An antibody Fv against a DUF952 domain protein

The antibody covered a largely hydrophobic patch of strands on a DUF952 domain-containing protein from Balneolaceae, together with the target's C-terminal tail. Acidic residues near the N-terminus and a short helix bearing a serine and an arginine bordered the patch.

Target: MQEDLIFHAVSRRKWTRLNKNGQFTPEDFEEEGKIQCAVPDKLQEYLNTHFKDRKNLILLVIDVSRLATNIRKSKENGYIYLKDPINIDAILDKIRIDSNEKGEFDLSVKSFT

Starting Fv: VH: QVQLQESGPGLVKPSETLSLTCTVSGSSLTDYAVHWVRQPPGKGLEGLGVINKDGKTLYNSALMSRVTISKDNSKSQVSLKMSSLTAADTAVYYCARNFGHGKMDVWGQGTTVTVSS VL: DIQMTQSPSSLSASLGDRVTISCSASQGLLVLLNWYQQKPDGTVKLLIYYANRLQSGVPSRFSGSGSGTDYTLTISSLQPEDIATYYCQQGYDYPLTFGGGTKLEIK

Folding the sequences together gives this model.
């Protein structure tokens, strides 16, 4: 009974280039073998740790129930890791996000279940 | 098949305390949150509050001084208490389970409460 | 609190018409927007969750779209049983709030 939503951020340019054949494969996937995603409770930390000062990002809002790959939650840092590319039909939306004047993201989703 | 059913008095007097029970069958209250939602006659739906799987609560800010939600997992029951009733509290009261981010996929049938002298 | 504004507040349409109902939020919801149908007898059921996901058992003539602050519920071909009041509800931040409702009638 865990979260049914997870998030992944990518630049708009990389989204356009790497969204092929019904799936999205992050650029560093071949090297790392996994895709980092954030649960709602980790979303703001994820953005501010990895994307500080960034503009023109696309936030992928992902329906876990539609993912074609297994997920693993890291005990160390609480992030979700996918072992395969993200199938497009699991993506609920692609939302443009930008850092604010301090270079930070003020974006959180409250979970209360 | 999960079912929720509200029960309680249909008629209550002003200044008294309303006490409603939502009885859940077909699933465990340890797995999701339960909301109370009301609808005054001719008006829209208004959330009153929520109790989550761990027993923590959040309330509608306009009503939080008068509303208490609690649950008994062993009886599969969620309770609503609302003090200091007025005629404005006349409404149909629903309970609904939330299995995600506001995804209220199962609702009770609703119970009508009339506040009248 | 997030303010939810539905339009129109009431709507009359003919059988077979395409019907659209709009919902606007005072801030972005990251597609955490749900739609409910309330029948005249008071029965409430979930139609669409997370903007565009059809709930199990809901006819395919219902669909949802939108993101950010603006969302739409569409009935592609109005049927007699669709006489109801429709509510949007944001699931983004607590307290969870509902739109004011759209009462749908058939001419």
């Amino acid at each position: 009974m865990q979260e049914d939503l997870i998030f992944h951020a990518v630049s708009r340019r990389k989204w356009t280039r790497l969204n092929k054949n019904g799936q999205f494969t992050p650029e560093d996937f071949e090297e790392e073998g996994k895709i980092q995603c954030a649960v709602p409770d980790k979303l703001q930390e994820y953005l501010n740790t990895h994307f500080k000062d960034r503009k023109n990002l696309i936030l992928l809002v992902i329906d876990v129930s539609r993912l074609a790959t297994n997920i693993r939650k890291s005990k160390e840092n609480g992030y979700i890791y996918l072992k395969d590319p993200i199938n497009i039909d699991a993506i609920l939306d692609k939302i443009r996000i930008d850092s604010n004047e301090k270079g930070e993201f003020d974006l959180s989703v409250k979970s209360f279940t | 098949q999960v079912q929720l059913q509200e029960s309680g008095p249909g008629l209550v007097k002003p200044s008294e305390t309303l006490s409603l029970t939502c009885t859940v069958s077909g699933s465990s209250l340890t797995d999701y949150a339960v909301h109370w939602v009301r609808q005054p006659p001719g008006k829209g739906l208004e959330g009153l509050g929520v109790i989550n799987k761990d027993g923590k609560t959040l309330y509608n800010s306009a009503l939080m001084s008068r509303v208490t939600i609690s649950k008994d997992n062993s009886k599969s029951q969620v309770s609503l208490k609302m003090s200091s009733l007025t005629a404005a509290d006349t409404a149909v009261y629903y309970c609904a389970r939330n299995f995600g981010h506001g995804k209220m996929d199962v609702w009770g049938q609703g119970t009508t409460v009339t506040v009248s002298s | 609190d997030i303010q939810m504004t539905q339009s129109p507040s009431s709507l009359s349409a003919s059988l077979g018409d395409r019907v659209t109902i709009s919902c606007s939020a005072s801030q972005g919801l990251l597609v955490l927007l749900n739609w409910y149908q309330q029948k005249p007898d008071g029965t409430v059921k979930l139609l669409i969750y997370y903007a565009n996901r059809l709930q199990s058992g809901v006819p395919s003539r219902f669909s949802g779209s939108g993101s950010g602050t603006d969302y739409t519920l569409t009935i592609s071909s109005l049927q007699p049983e669709d006489i109801a009041t429709y509510y949007c509800q944001q699931g983004y931040d607590y307290p969870l709030t509902f739109g004011g409702g759209t009462k749908l009638e058939i001419k």

All structures and outcomes here were computed rather than measured, with binding judged from the predicted interfaces. Numbering runs sequentially along each chain. Antibody residues are marked heavy or light, and unmarked residues belong to the target. Each variant was built on the current lead and compared with it.

The first variant combined heavy N52->I, heavy L58->I and light Y94->E. Heavy N52 and heavy L58, in CDR-H2, lay against F112, the asparagine also reaching T113, while light Y94 in CDR-L3 touched K110 and F112. Predicted binding was greatly diminished. The antibody could not be placed reliably on the target. All the mutations altered the surroundings of F112, a plausible cause, but their effects could not be separated.

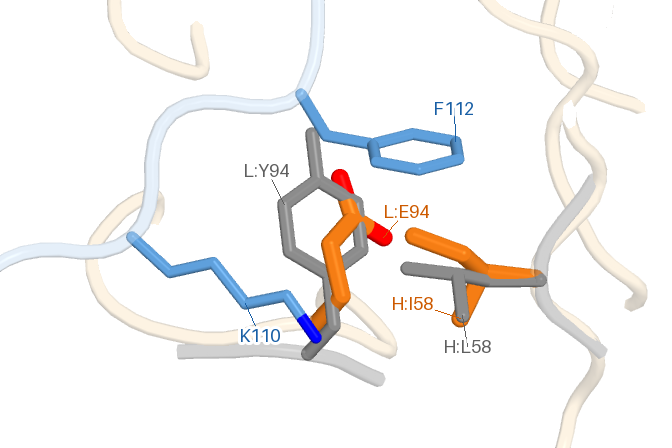
Light Y94->E and heavy L58->I near K110 and F112, with the variant laid onto the earlier pose, old side chains gray, new ones orange and target residues blue. These views use one predicted model apiece and draw its polar contacts as dashes; the discussion ignores those that don't recur across predictions.

Next came heavy A33->H, heavy L58->M and light R53->M. Heavy A33 in CDR-H1 grazed F112 and T113, and heavy L58 rested on F112. Light R53 in CDR-L2 formed a salt bridge with D63, hydrogen-bonded to the D89 backbone and lay against L92 and the like-charged R66. This variant behaved as a badly compromised binder in the prediction. No dependable pose emerged. Histidine may have crowded the tail, and methionine could not replace the arginine's polar bonds, but neither effect was tested alone.

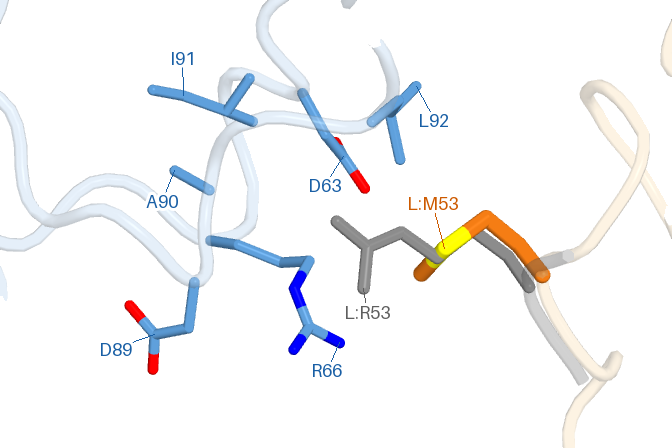
Light R53->M near target D63, R66, D89 and L92.

Light L30->M changed a CDR-L1 leucine that sat against I95 and L107. This mutant looked like an improvement in predicted binding. Methionine kept those contacts and added F7 and V109, though light Y92 drew back somewhat from S108. The longer, unbranched side chain probably reached further into the hydrophobic hollow between strands and tail. It became the current lead.

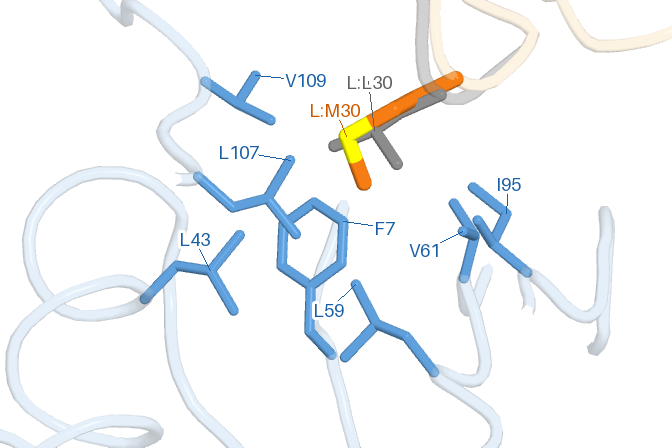
Light L30->M among target F7, I95, L107 and V109.

Light Y50->W replaced a CDR-L2 tyrosine that hydrogen-bonded to D4 and lay against D4, L5 and L92. Modelled binding was sharply diminished by it. Tryptophan still touched D4 and L5 but lost the hydrogen bond and L92, and heavy H101 lost a bond to the K110 backbone. The site apparently suited a single ring tipped with a hydroxyl better than a bulkier indole.

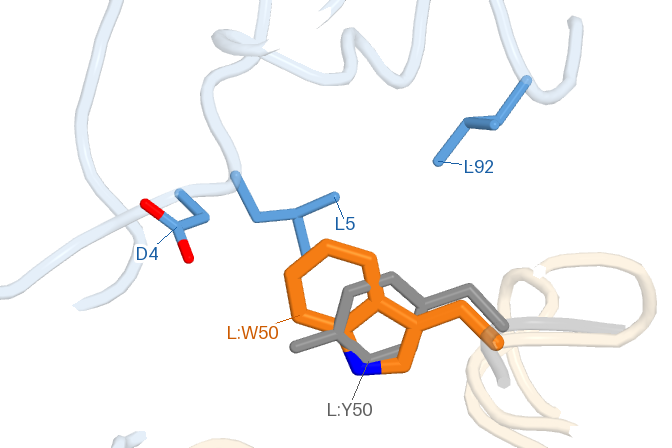
Light Y50->W beside target D4, L5 and L92.

Heavy H101->T altered a CDR-H3 histidine that touched L5, P40 and S111 and hydrogen-bonded to E3 and the K110 backbone. The variant was predicted to bind about as well as the current lead. Threonine kept only the L5 contact, so the histidine's other interactions seemed to add little, perhaps because exposed hydrogen bonds compete with water. The lead kept its histidine.

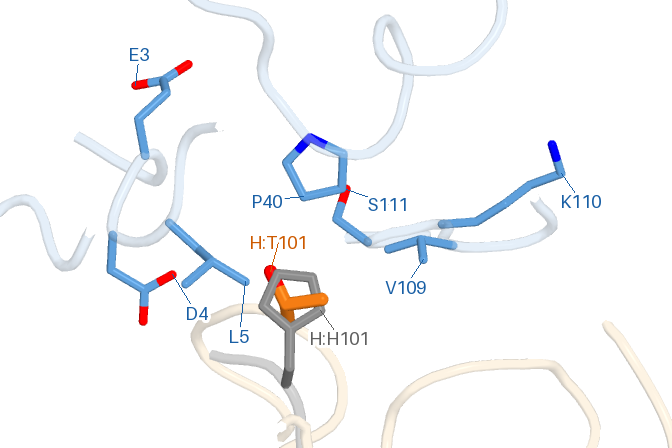
Heavy H101->T with target E3, L5, P40, K110 and S111.

Light Y92->P changed a CDR-L3 residue that hydrogen-bonded to the S108 backbone and leaned on V109. In the model, this mutant looked like a step backward. Proline kept V109 and made a main-chain bond with K110, but the S108 bond was gone. Light L32 gained V109, while light M30 lost F7 and heavy H101 lost its hydrogen bonds. Proline has no hydrogen-bond donor, and its rigidity may also have shifted the neighboring loops.

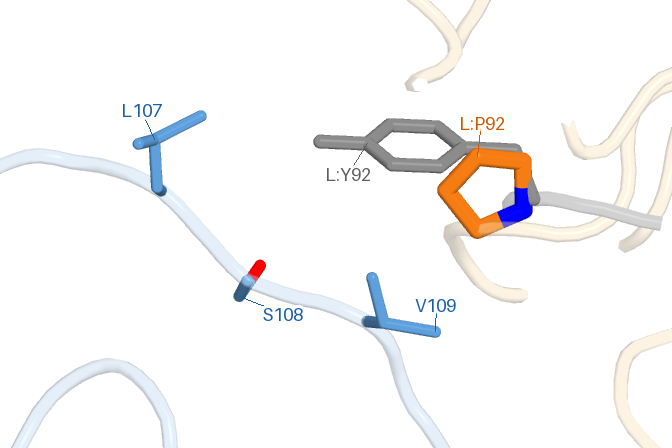
Light Y92->P alongside target L107, S108 and V109.

Heavy T57->V, light L32->V and light R53->S were examined together. Heavy T57 in CDR-H2 only brushed F112, light L32 in CDR-L1 touched L5, and light R53 paired with D63 while sitting close to R66. Predicted binding was enhanced. Light S53 hydrogen-bonded to both D63 and R66, and light N52 also bonded to R66. Light V32 met V109 instead of L5, heavy H101 gained V109, light V31 gained V61, and heavy V57 remained peripheral. Relief of the repulsion between arginines was an attractive explanation, although no mutation was isolated. All three were carried into the new lead.

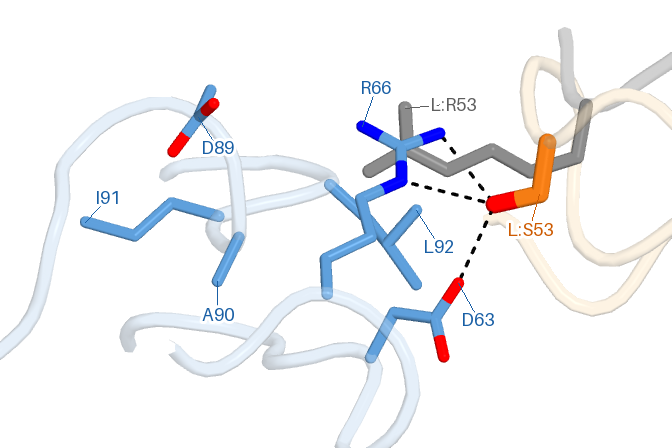
Light R53->S near target D63, R66, D89 and L92.

Light Y49->N changed a framework tyrosine that hydrogen-bonded to S65. The variant behaved as a severely compromised binder in the prediction. Asparagine made no lasting target contact, and heavy H101 traded V109 and the K110 backbone for a bond to D4. The shorter side chain presumably could not reach the helix, and the ring may also have supported the nearby loops.

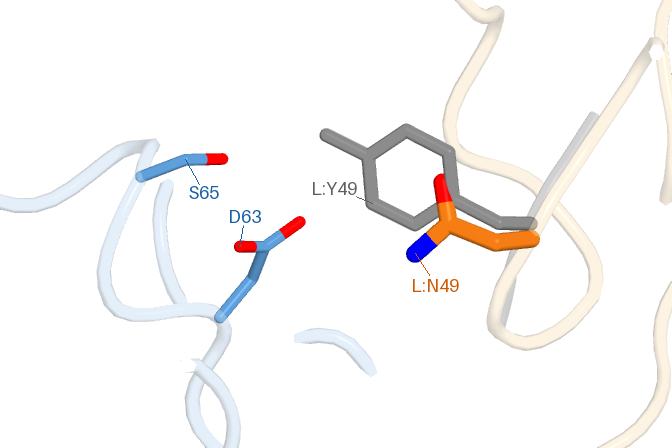
Light Y49->N near target D63 and S65.

Heavy V50->Y, heavy V57->I and light Y50->L came as a set. Heavy V50 in CDR-H2 lay against F112, heavy V57 skimmed it, and light Y50 engaged D4, L5 and L92. This mutant looked like a large step backward in modelled binding. Its placement on the target was uncertain. The heavy-chain tyrosine might have crowded F112, and the leucine could not hydrogen-bond to D4, but the set did not distinguish these causes.

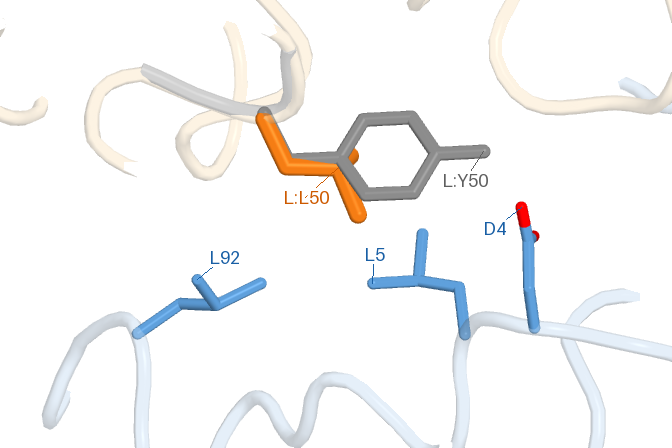
Light Y50->L near target D4, L5 and L92, with the variant laid onto the earlier pose.

Light Y92->M, light D93->M and light Y94->R rewrote the stretch of CDR-L3 along the tail. Light Y92 bonded to the backbone of S108 and K110 and touched V109, light D93 met K110, and light Y94 met K110 and F112. Computed binding was greatly diminished. No trustworthy complex was obtained. Removing an acid and adding an arginine beside K110 may have been repulsive, though both aromatic rings were lost at the same time.

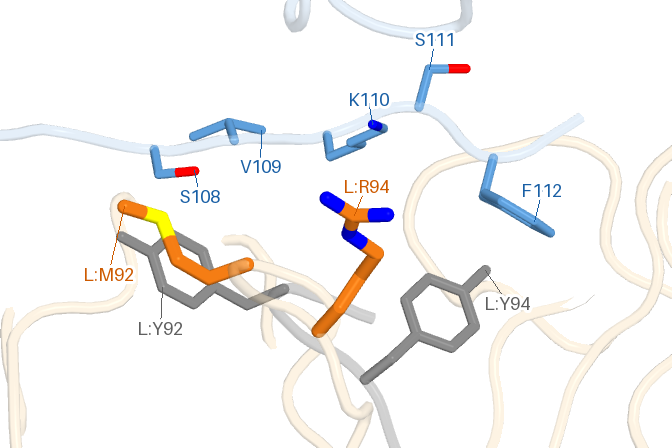
Light Y92->M and light Y94->R along the target's tail from S108 to F112.

Light Y50->L was then made alone, again replacing the tyrosine that engaged D4, L5 and L92. It behaved as a much poorer binder in the prediction. Leucine retained only L5, and heavy H101 shifted toward D4, away from V109, K110 and S111. This mutation could therefore have accounted for the loss in the earlier set. As with tryptophan, hydrophobic bulk seemed no substitute for the D4 bond and the fit against L92.

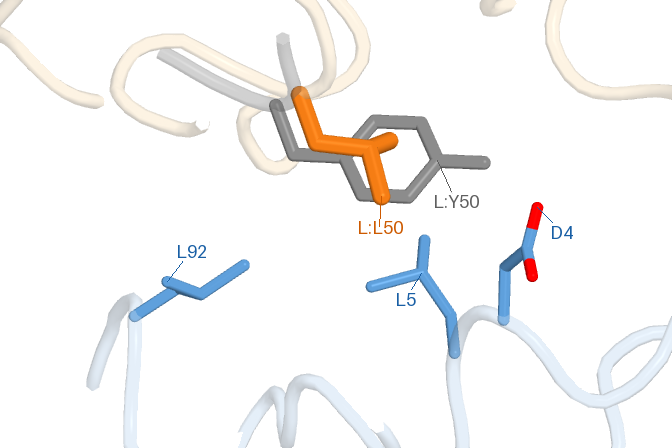
Light Y50->L beside target D4, L5 and L92.

Heavy V57->R changed a residue only marginally in contact with F112. The mutant looked like a major setback for predicted binding. Arginine was equally marginal, and the only contact lost was between heavy A33 and T113. The contacts did not explain so large an effect.

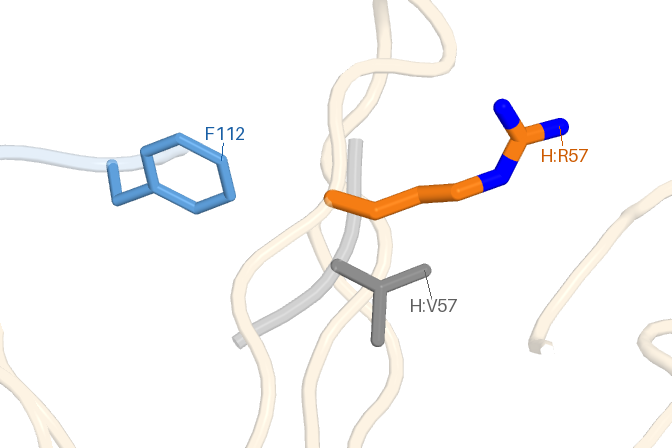
Heavy V57->R near target F112.

Heavy D31->M, light Y50->V and light Y92->E were examined next. Heavy D31 in CDR-H1 had no persistent target contact, light Y50 held D4, L5 and L92, and light Y92 ran along S108 to K110. Predicted binding was strongly diminished. The antibody adopted a different pose, with the heavy M31 backbone bonded to R66, light V50 against I88 and light E92 in a salt bridge with R96. Losing light Y50 was a likely contributor, given the other substitutions there, but was not isolated.

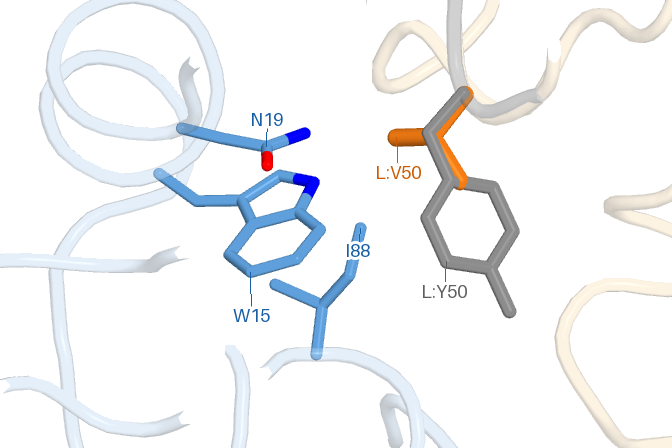
Light Y50->V near target W15, N19 and I88, with the old binder laid onto the new pose.

Light Y92->R replaced the tyrosine that touched S108 and V109 and bonded to the backbone of S108 and K110. This variant behaved as an improved binder in the prediction and became the current lead. Arginine preserved both hydrogen bonds and the V109 contact, though it no longer lay against S108. Unlike proline, it could still donate to the backbone, and its flexibility may have helped it do so. No new contact accounted for the gain.

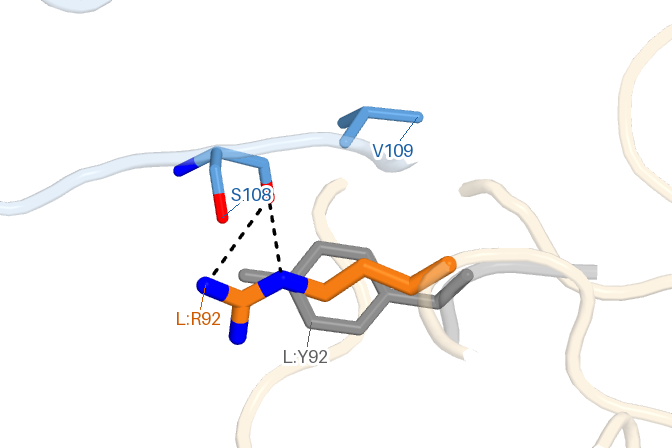
Light Y92->R beside target S108 and V109.

Light G91->R put a side chain on a CDR-L3 glycine that just reached K110. This mutant looked like a large step backward in the model. Arginine made only glancing contact with K110, F112 and T113. Heavy A33 lost T113, and heavy H101 lost L5 and P40. A bulky cation probably had too little room here and displaced its heavy-chain neighbors.

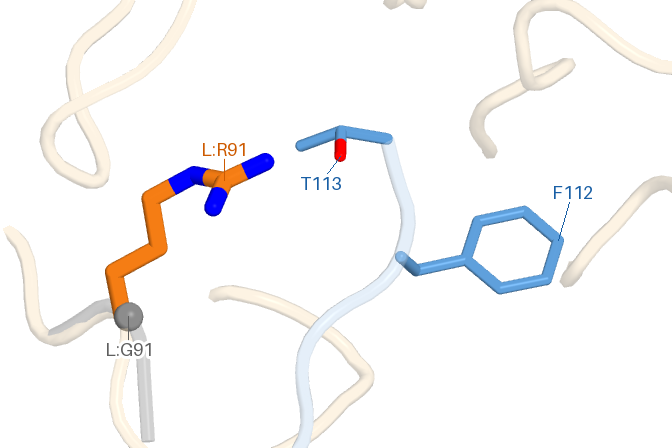
Light G91->R near target F112 and T113.

The best design overall carried heavy T57->V with light L30->M, L32->V, R53->S and Y92->R. It was predicted to bind far better than the starting antibody, with a confidently modelled interface that also included a salt bridge from heavy K103 to D4.

Final Fv: VH: QVQLQESGPGLVKPSETLSLTCTVSGSSLTDYAVHWVRQPPGKGLEGLGVINKDGKVLYNSALMSRVTISKDNSKSQVSLKMSSLTAADTAVYYCARNFGHGKMDVWGQGTTVTVSS VL: DIQMTQSPSSLSASLGDRVTISCSASQGLMVVLNWYQQKPDGTVKLLIYYANSLQSGVPSRFSGSGSGTDYTLTISSLQPEDIATYYCQQGRDYPLTFGGGTKLEIK

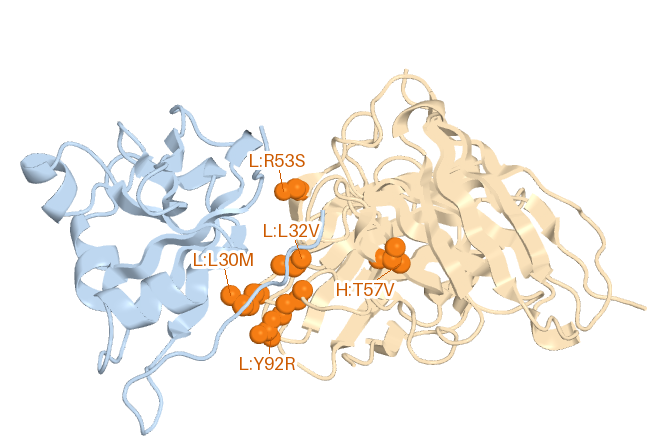
The whole final complex, with the target pale blue, the antibody pale orange and side chains that differ from the start as orange spheres.

On the strand face, the predictions favored a flexible hydrophobe at light 30 to reach F7, I95, L107 and V109, with valines beside it at light 31 and 32. They favored tyrosine at light 50 to bond with D4 while covering L5 and L92, and tyrosine at light 49 to reach S65. Near D63 and R66, a small neutral hydrogen-bonding residue at light 53 seemed suitable, although it was tested only in combination.

Along the tail, the predictions favored a donor to the S108 backbone at light 92, with arginine the best of those tried. F112 stayed enclosed by heavy V50, N52, K56 and L58 and light Y94, while heavy K53 held T113 through the main chain. Heavy 101 tolerated threonine as well as histidine. The changes to avoid were replacing light Y49 or Y50, proline at light 92, arginine at light 91 or heavy 57, and several simultaneous substitutions around K110 and F112.